# Designing a minibinder against a SprT-like protein

The target is a SprT-like domain-containing protein from Thermovirga, possibly a single domain of it. Its binding site spans a strand edge, nearby histidines and an aromatic patch formed by a helix and loop.

Target sequence: MNGKKIKVTDSEKKWLELLATQWGVTVDFRPYLGADMFARITIPSDGMARVEILEAFSPEEYYAKWGNRDVPEDKLFEFLLLHEIAHLELEHHKKKVPFHTEDANWWFSFKEQKEKEADLWAKEKLCGP

Starting binder, 76 residues: KKRKKKIIYSRSTDRQNQLYARLIKIIEQLKDYVDFDDEDDYEYLYSVFKEYFGDFKVDYEEFTNALDELVYSIDD

Predicted structure:
Amino acid sequence: MNGKKIKVTDSEKKWLELLATQWGVTVDFRPYLGADMFARITIPSDGMARVEILEAFSPEEYYAKWGNRDVPEDKLFEFLLLHEIAHLELEHHKKKVPFHTEDANWWFSFKEQKEKEADLWAKEKLCGP
Amino acid sequence: KKRKKKIIYSRSTDRQNQLYARLIKIIEQLKDYVDFDDEDDYEYLYSVFKEYFGDFKVDYEEFTNALDELVYSIDD
């Protein structure tokens, strides 16, 4: 049965490509990214960072998995782009964590903190309520 | 055969967390015996991963993306 889906429009793609350029990244809208993945950023050792965003998805599936219900549906593509840019702008790729044996909770906490920081940064940059 | 690392960020799924946990065990056991800048050693680590954790299916690209992120992030 059909869930309500949104799909990035051609005019929105053009707008978001310009926004990405302002932040020094490229953006590409993909029909697939993998299970439960809505966006990602690749930061190479040299060269320009690239953001990939799922081109169509159900906002309710997104909100159920990742929260952020204070971001309206019509701003979700912009929010996804800004969230990924946040990893680059906040230099998450340069942050270090001590290695611990016995369990992975230190790693999960480290990653979750970065995701929370990226959400907050992106909400701050979103234009208007 | 030096490896050019890249970092990929996305929100971690349950599956990705399971991959990281397994990789952390591999790193703990083998870090003193491998060079994380050497592609041949990445291929070796992948073969060890498949032998130890054969019930967890991962292709080489997904494996190396996760390993790069861990190695880049670890301070010790």
């Amino acid at each position: 049965m059909n869930g309500k889906k949104i799909k990035v429009t051609d005019s929105e793609k053009k707008w978001l490509e310009l926004l990405a350029t302002q932040w020094g990244v490229t953006v590409d809208f993909r029909p697939y990214l993998g299970a439960d993945m809505f966006a990602r950023i690749t930061i190479p050792s040299d060269g320009m960072a690239r953001v990939e965003i799922l081109e169509a998805f159900s906002p309710e599936e997104y909100y159920a998995k990742w929260g952020n219900r204070d971001v309206p549906e019509d701003k979700l593509f912009e929010f996804l782009l800004l969230h990924e840019i946040a990893h680059l702008e906040l230099e998450h790729h340069k942050k270090k964590v001590p290695f611990h044996t016995e369990d992975a909770n230190w790693w999960f906490s480290f990653k979750e903190q970065k995701e929370k920081e990226a959400d907050l940064w992106a909400k701050e940059k979103l234009c208007g309520p | 055969k030096k490896r050019k690392k890249k970092i990929i960020y996305s929100r971690s799924t349950d599956r990705q967390n399971q991959l990281y946990a397994r990789l952390i065990k591999i790193i703990e056991q083998l870090k003193d015996y491998v060079d994380f800048d050497d592609e041949d050693d990445y291929e070796y680590l992948y073969s060890v991963f498949k032998e130890y954790f054969g019930d967890f299916k991962v292709d080489y690209e997904e494996f190396t993306n996760a390993l790069d992120e861990l190695v880049y992030s670890i301070d010790d």

Every structure and outcome here, and so every statement about binding, is a computed prediction rather than a measurement. Each candidate makes the binder replacements in its heading to the current lead, initially the starting design.

## Valine in place of Ala21, histidine in place of Ile24, glutamate in place of Ser73

Problem: Ala21 grazes target Ala104, while Ile24 and Ser73 meet the aromatic patch, including target Trp107. How does this candidate fare?

Solution: It ranks far lower, with no reliable pose. Polar bulk may suit the patch poorly.

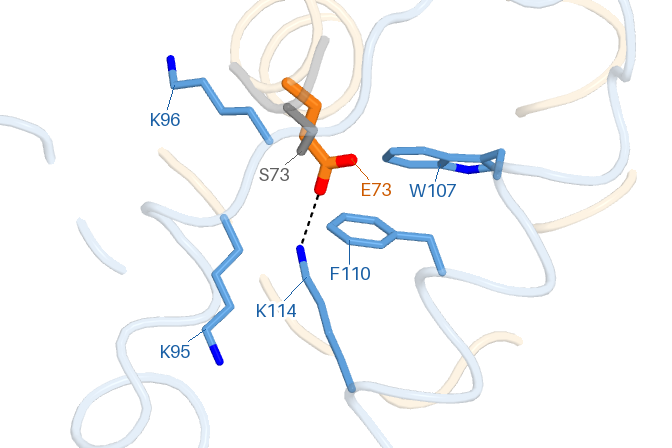
Glutamate in place of Ser73 near target Trp107, with old side chains gray, new ones orange and the target blue. The close-ups each come from a single predicted structure, whose polar contacts are dashed; a bond that most other predictions lack is treated as absent in the text.

## Tryptophan in place of Ile8, methionine in place of Tyr9, phenylalanine in place of Glu69, threonine in place of Leu70

Problem: Strand residues Ile8 and Tyr9 touch target Thr42 and His87 respectively; Glu69 and Leu70 touch target Trp107. What happens?

Solution: The candidate ranks far lower. No dependable pose emerges to explain why.

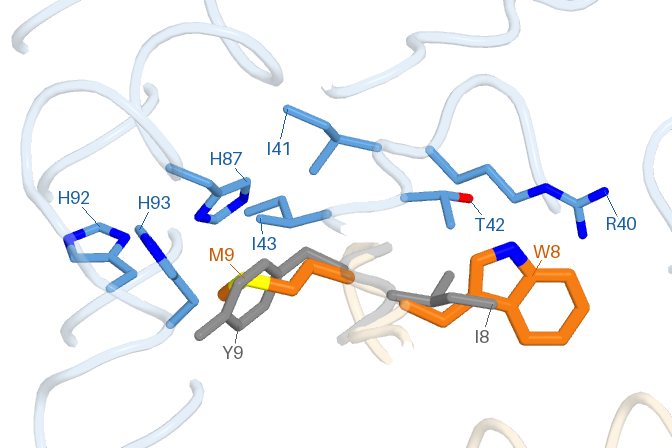
Tryptophan in place of Ile8 and methionine in place of Tyr9, near target Thr42 and His87.

## Alanine in place of Tyr20, valine in place of Lys31, tryptophan in place of Ile74

Problem: Tyr20 contacts target Trp107 and Lys111, Lys31 brushes target Phe99, and Ile74 meets target Phe99 and Trp106. Where does this rank?

Solution: Far lower. Ala20 hardly reaches the target and Trp74 misses target Trp106, suggesting poorer coverage of the patch.

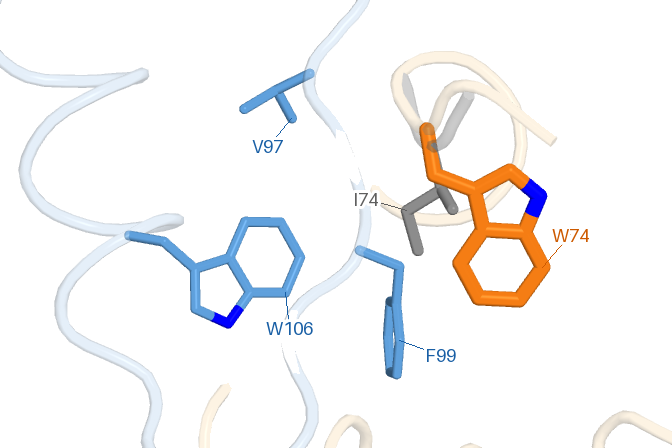
Tryptophan in place of Ile74, near target Phe99 and Trp106.

## Serine in place of Asn17, phenylalanine in place of Tyr20, lysine in place of Glu28, valine in place of Ile74

Problem: Asn17 touches target Phe108, Tyr20 hydrogen-bonds to target Lys111, and Glu28 and Ile74 meet target Phe99. What follows?

Solution: This one ranks lower. Phe20 lacks the hydrogen-bonding hydroxyl and Lys28 leaves target Phe99; either loss could matter.

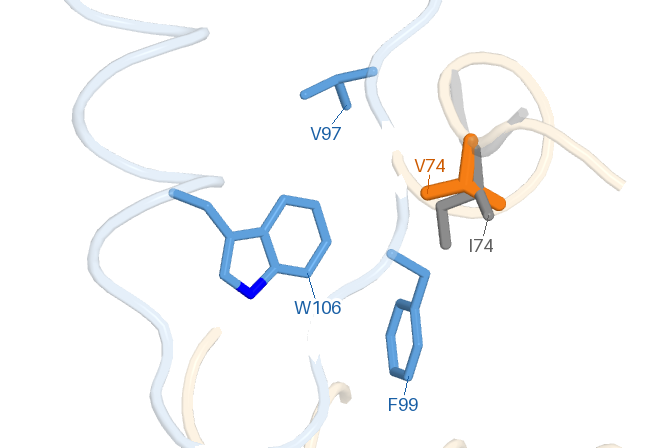
Valine in place of Ile74, near target Phe99 and Trp106.

## Phenylalanine in place of Tyr9, leucine in place of Arg11, arginine in place of Ile27

Problem: Tyr9 lies among the target's histidines, Arg11 salt-bridges target Asp119, and Ile27 touches target Phe99. Higher or lower?

Solution: Far lower, without a trustworthy pose. Leucine cannot form a salt bridge, which may contribute.

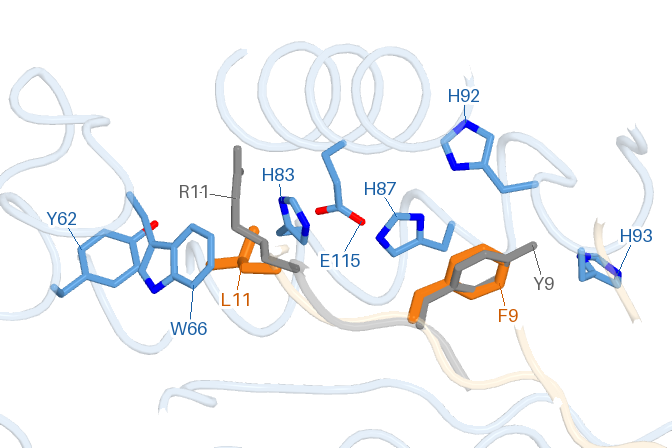
Phenylalanine in place of Tyr9 and leucine in place of Arg11, near target His87 and Trp66.

## Alanine in place of Ile7, isoleucine in place of Glu28, glutamine in place of Leu70

Problem: Ile7 pairs its backbone with target Ile43, Glu28 touches target Phe99, and Leu70 touches target Trp107. What results?

Solution: The pose becomes uncertain and the candidate ranks far lower. Perhaps alanine weakens the strand or glutamine suits the aromatic ring poorly.

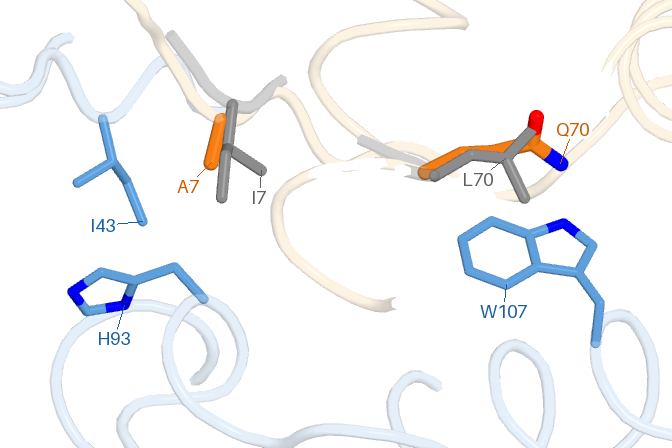
Alanine in place of Ile7 and glutamine in place of Leu70, near target Ile43 and Trp107.

## Histidine in place of Ile7 and Arg11, tyrosine in place of Ser12

Problem: Ile7 pairs with target Ile43, Arg11 bridges to target Asp119, and Ser12 skims target Lys111. How does this compare?

Solution: It ranks far lower, although His7 gains target His93 and Tyr12 hydrogen-bonds to target Lys111. His11 loses the salt bridge, a plausible cost.

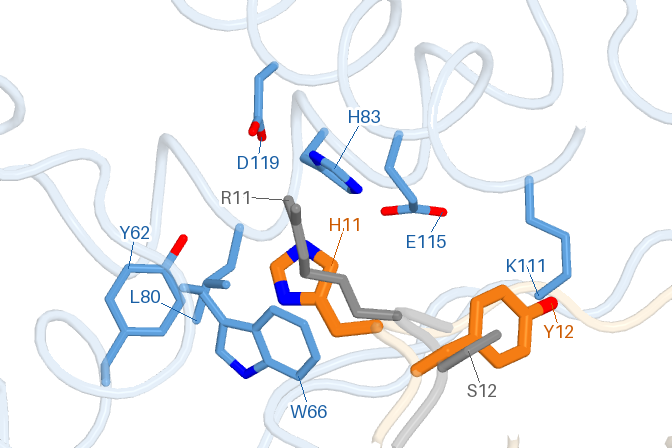
Histidine in place of Arg11 and tyrosine in place of Ser12, near target Asp119 and Lys111.

## Alanine in place of Ile7, lysine in place of Tyr9, aspartate in place of Ser10 and Asn17

Problem: Ile7 and Tyr9 pair with the target's strand, Ser10 touches target Met37, and Asn17 touches target Phe108. What changes?

Solution: The design ranks far lower and has no credible pose. Three new charges may be hard to bury.

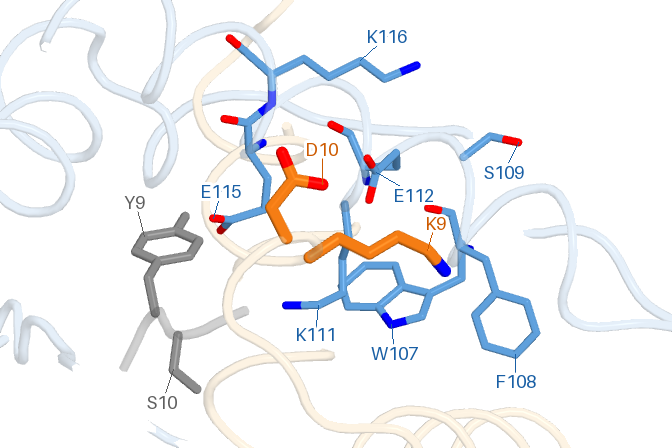
Lysine in place of Tyr9 and aspartate in place of Ser10, overlaid on the lead's pose with target Lys111 and Glu115.

## Tyrosine in place of Lys4 and Ser73, lysine in place of Ser12

Problem: Lys4 and Ser12 only graze the target, while Ser73 sits against target Trp107 and Phe110. How does it go?

Solution: It ranks far lower, its placement unresolved. Tyrosine may overfill position 73.

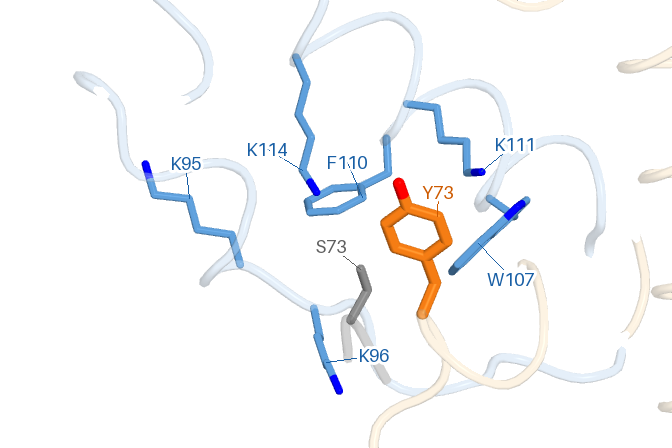
Tyrosine in place of Ser73, near target Trp107 and Phe110.

## Asparagine in place of Thr13 and Asp76, tyrosine in place of Arg15, glutamate in place of Asp75

Problem: Thr13 skims target Ala35, Asp75 bonds to target Val97's backbone, and the others lack lasting contacts. What is the effect?

Solution: The ranking is about level, so the lead stays. Glu75 keeps the backbone bond, and the rest remain peripheral.

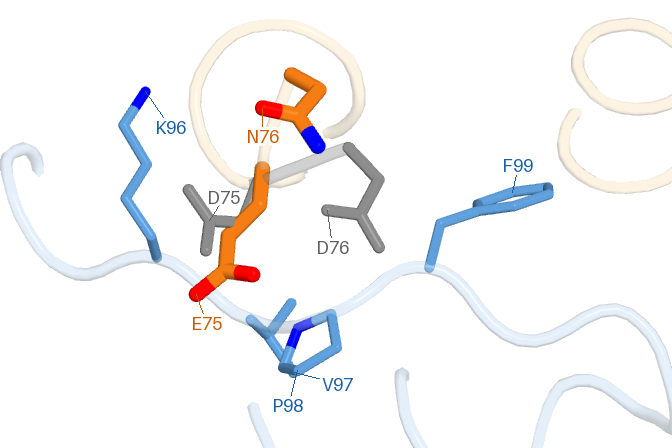
Glutamate in place of Asp75 and asparagine in place of Asp76, near target Val97 and Pro98.

## Asparagine in place of Thr13, aspartate in place of Tyr20, isoleucine in place of Leu70

Problem: Thr13 is peripheral, Tyr20 contacts target Trp107 and Lys111, and Leu70 touches target Trp107. Where does this land?

Solution: It ranks higher, and all three replacements enter the current lead. Asp20 hydrogen-bonds to target Trp107 and salt-bridges target Lys111, which binder Glu69 releases. Ile70 keeps its packing. The new polar pairing may help, though no replacement is tested alone.

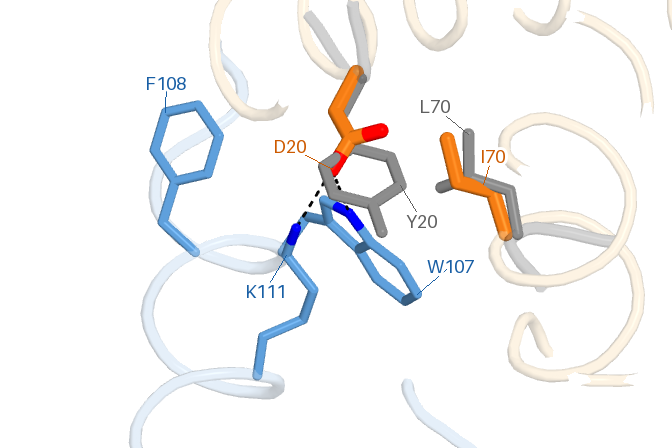
Aspartate in place of Tyr20 and isoleucine in place of Leu70, near target Trp107 and Lys111.

## Arginine in place of Lys4, phenylalanine in place of Lys5, threonine in place of Ile8, glutamine in place of Glu28

Problem: Lys4 and Lys5 adjoin target Ser45, Ile8 touches target Arg40 and Thr42, and Glu28 touches target Phe99. What now?

Solution: Despite Arg4 bridging to target Asp46, the candidate ranks lower. Phe5 drops a hydrogen bond and Thr8 leaves target Thr42, but the cause is unclear.

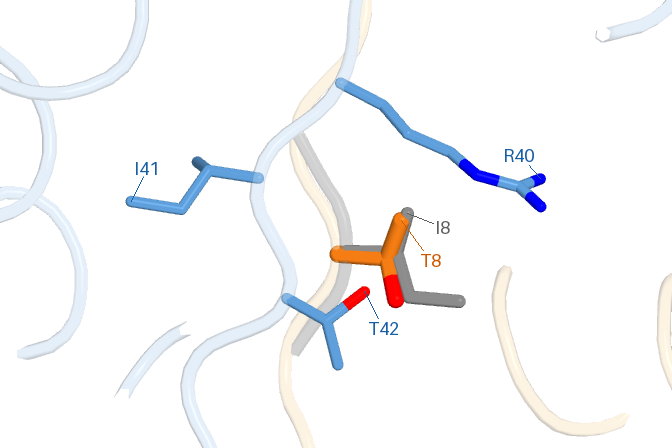
Threonine in place of Ile8, near target Arg40 and Thr42.

## Threonine in place of Lys5, tyrosine in place of Ser10, leucine in place of Ser73

Problem: Lys5 bonds to target Ser45, Ser10 touches target Met37, and Ser73 meets target Trp107 and Phe110. Which way does this move?

Solution: It ranks lower. Leu73 adds target His93, but contacts shift along the binder's first helix, possibly from crowding.

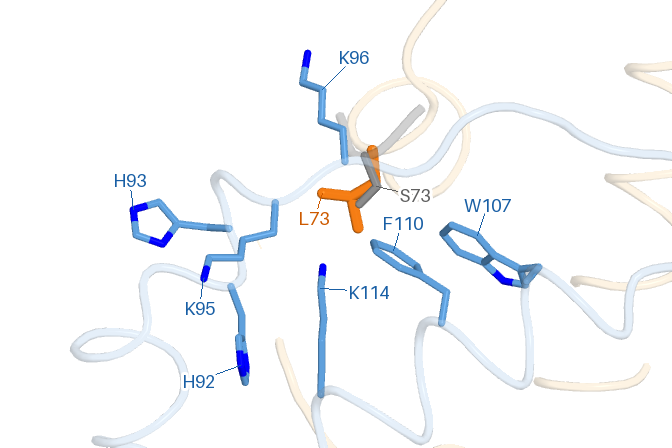
Leucine in place of Ser73, near target His93, Trp107 and Phe110.

## Isoleucine in place of Tyr9, alanine in place of Glu28 and Ser73, aspartate in place of Asn65

Problem: Tyr9 contacts the target's histidines, Glu28 and Ser73 meet its aromatic patch, and Asn65 has no stable partner. What happens?

Solution: The candidate ranks higher and becomes the current lead, carrying all four forward. Ile9 retains the strand pairing and histidine packing, Ala28 touches target Phe99 and Glu102, and Ala73 keeps serine's contacts. Compact nonpolar groups may fit better, but the credit cannot be divided.

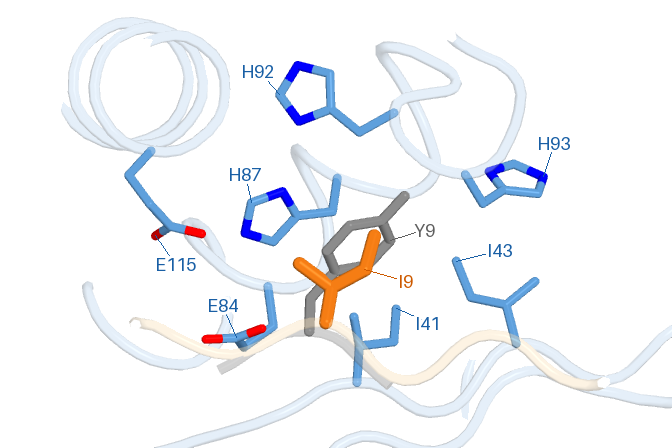
Isoleucine in place of Tyr9, near target His87, His92 and His93.

## Valine in place of Ile7, threonine in place of Ile8, serine in place of Asp59

Problem: Ile7 touches target Ile43 and His93, Ile8 touches target Thr42, and Asp59 has no regular contact. How does this fare?

Solution: It ranks about the same and is not kept. Val7 preserves its contacts and Thr8 hydrogen-bonds to target Thr42; both are branched residues that suit strands.

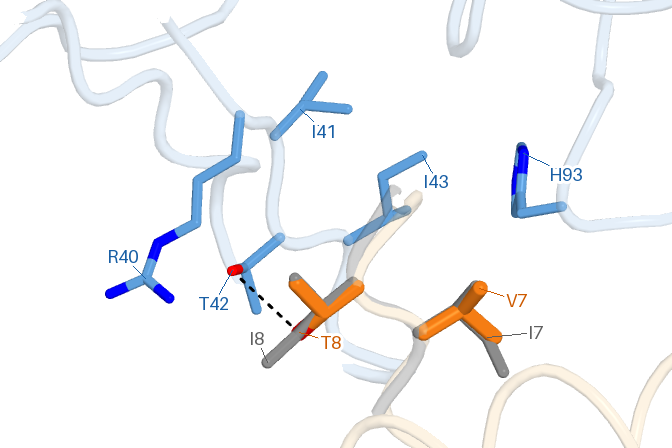
Valine in place of Ile7 and threonine in place of Ile8, near target Thr42 and His93.

## Lysine in place of Arg11, serine in place of Lys25, methionine in place of Ala28

Problem: Arg11 bridges to target Glu115 and Asp119, while Lys25 and Ala28 adjoin target Glu102. What follows?

Solution: The design ranks far lower. Lys11 bridges only to target Asp119, and Met28 leaves target Glu102. Arginine's broader charged group may matter.

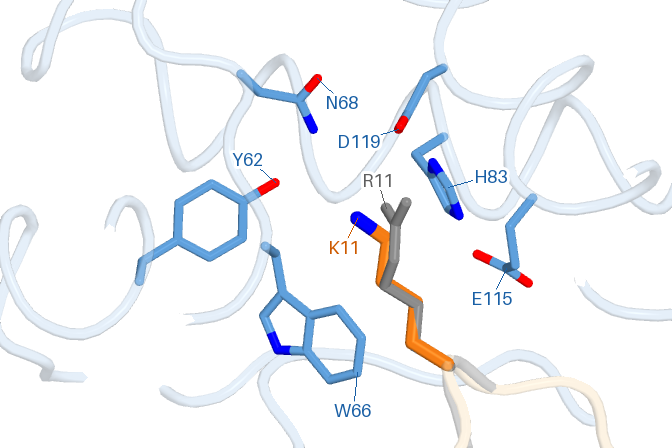
Lysine in place of Arg11, near target Glu115 and Asp119.

## Proline in place of Asn17, glutamate in place of Asp20, valine in place of Ile24, arginine in place of Ile74

Problem: Asn17, Asp20, Ile24 and Ile74 all touch the target's aromatic patch. Where does this rank?

Solution: Far lower. Glu20 keeps its polar bonds, but Val24 loses target Trp107 and Arg74 loses target Trp106. Thinner packing, or proline straining the helix, could be responsible.

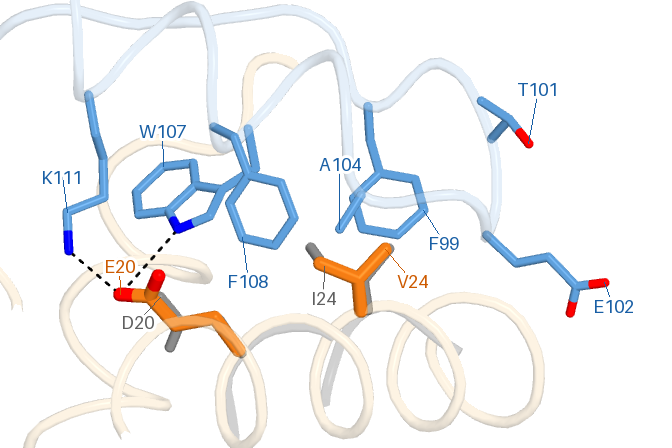
Glutamate in place of Asp20 and valine in place of Ile24, near target Trp107 and Lys111.

## Leucine in place of Lys6, histidine in place of Ile9, phenylalanine in place of Glu69

Problem: Lys6 skims the target's strand, Ile9 pairs with target Ile41, and Glu69 touches target Trp107. What results?

Solution: It ranks lower. Leu6 gains a backbone bond, but His9 loses its strand pairing and histidine packing, probably the greater effect.

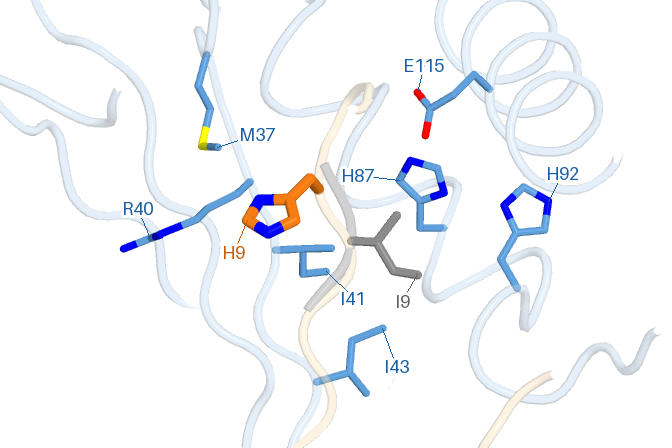
Histidine in place of Ile9, near target Ile41 and His87.

## What this target wants

The best design ranks higher than the start and has a confidently predicted interface. It carries Ile9, Asn13, Asp20, Ala28, Asp65, Ile70 and Ala73.

Final binder: KKRKKKIIISRSNDRQNQLDARLIKIIAQLKDYVDFDDEDDYEYLYSVFKEYFGDFKVDYEEFTDALDEIVYAIDD

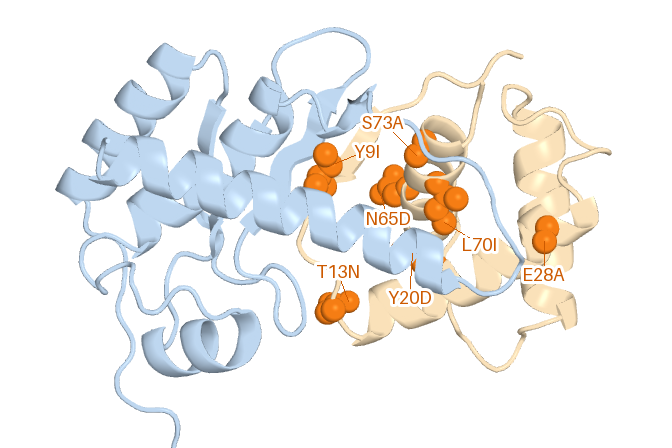
The final complex, with the target pale blue, the binder pale orange and changed side chains as orange spheres.

The predictions favor branched residues at binder positions 7 to 9, pairing with the target's strand and placing Ile9 among its histidines. They favor arginine at 11 for target Glu115 and Asp119, and aspartate at 20 for target Trp107 and Lys111. Isoleucines at 24, 27, 70 and 74 cover the aromatic patch, with small alanines at 28 and 73.

They disfavor bulk at 73, losing Arg11, and replacements at 24 or 74 that uncover the target's tryptophans. Because replacements always come in groups, each of these preferences is an inference.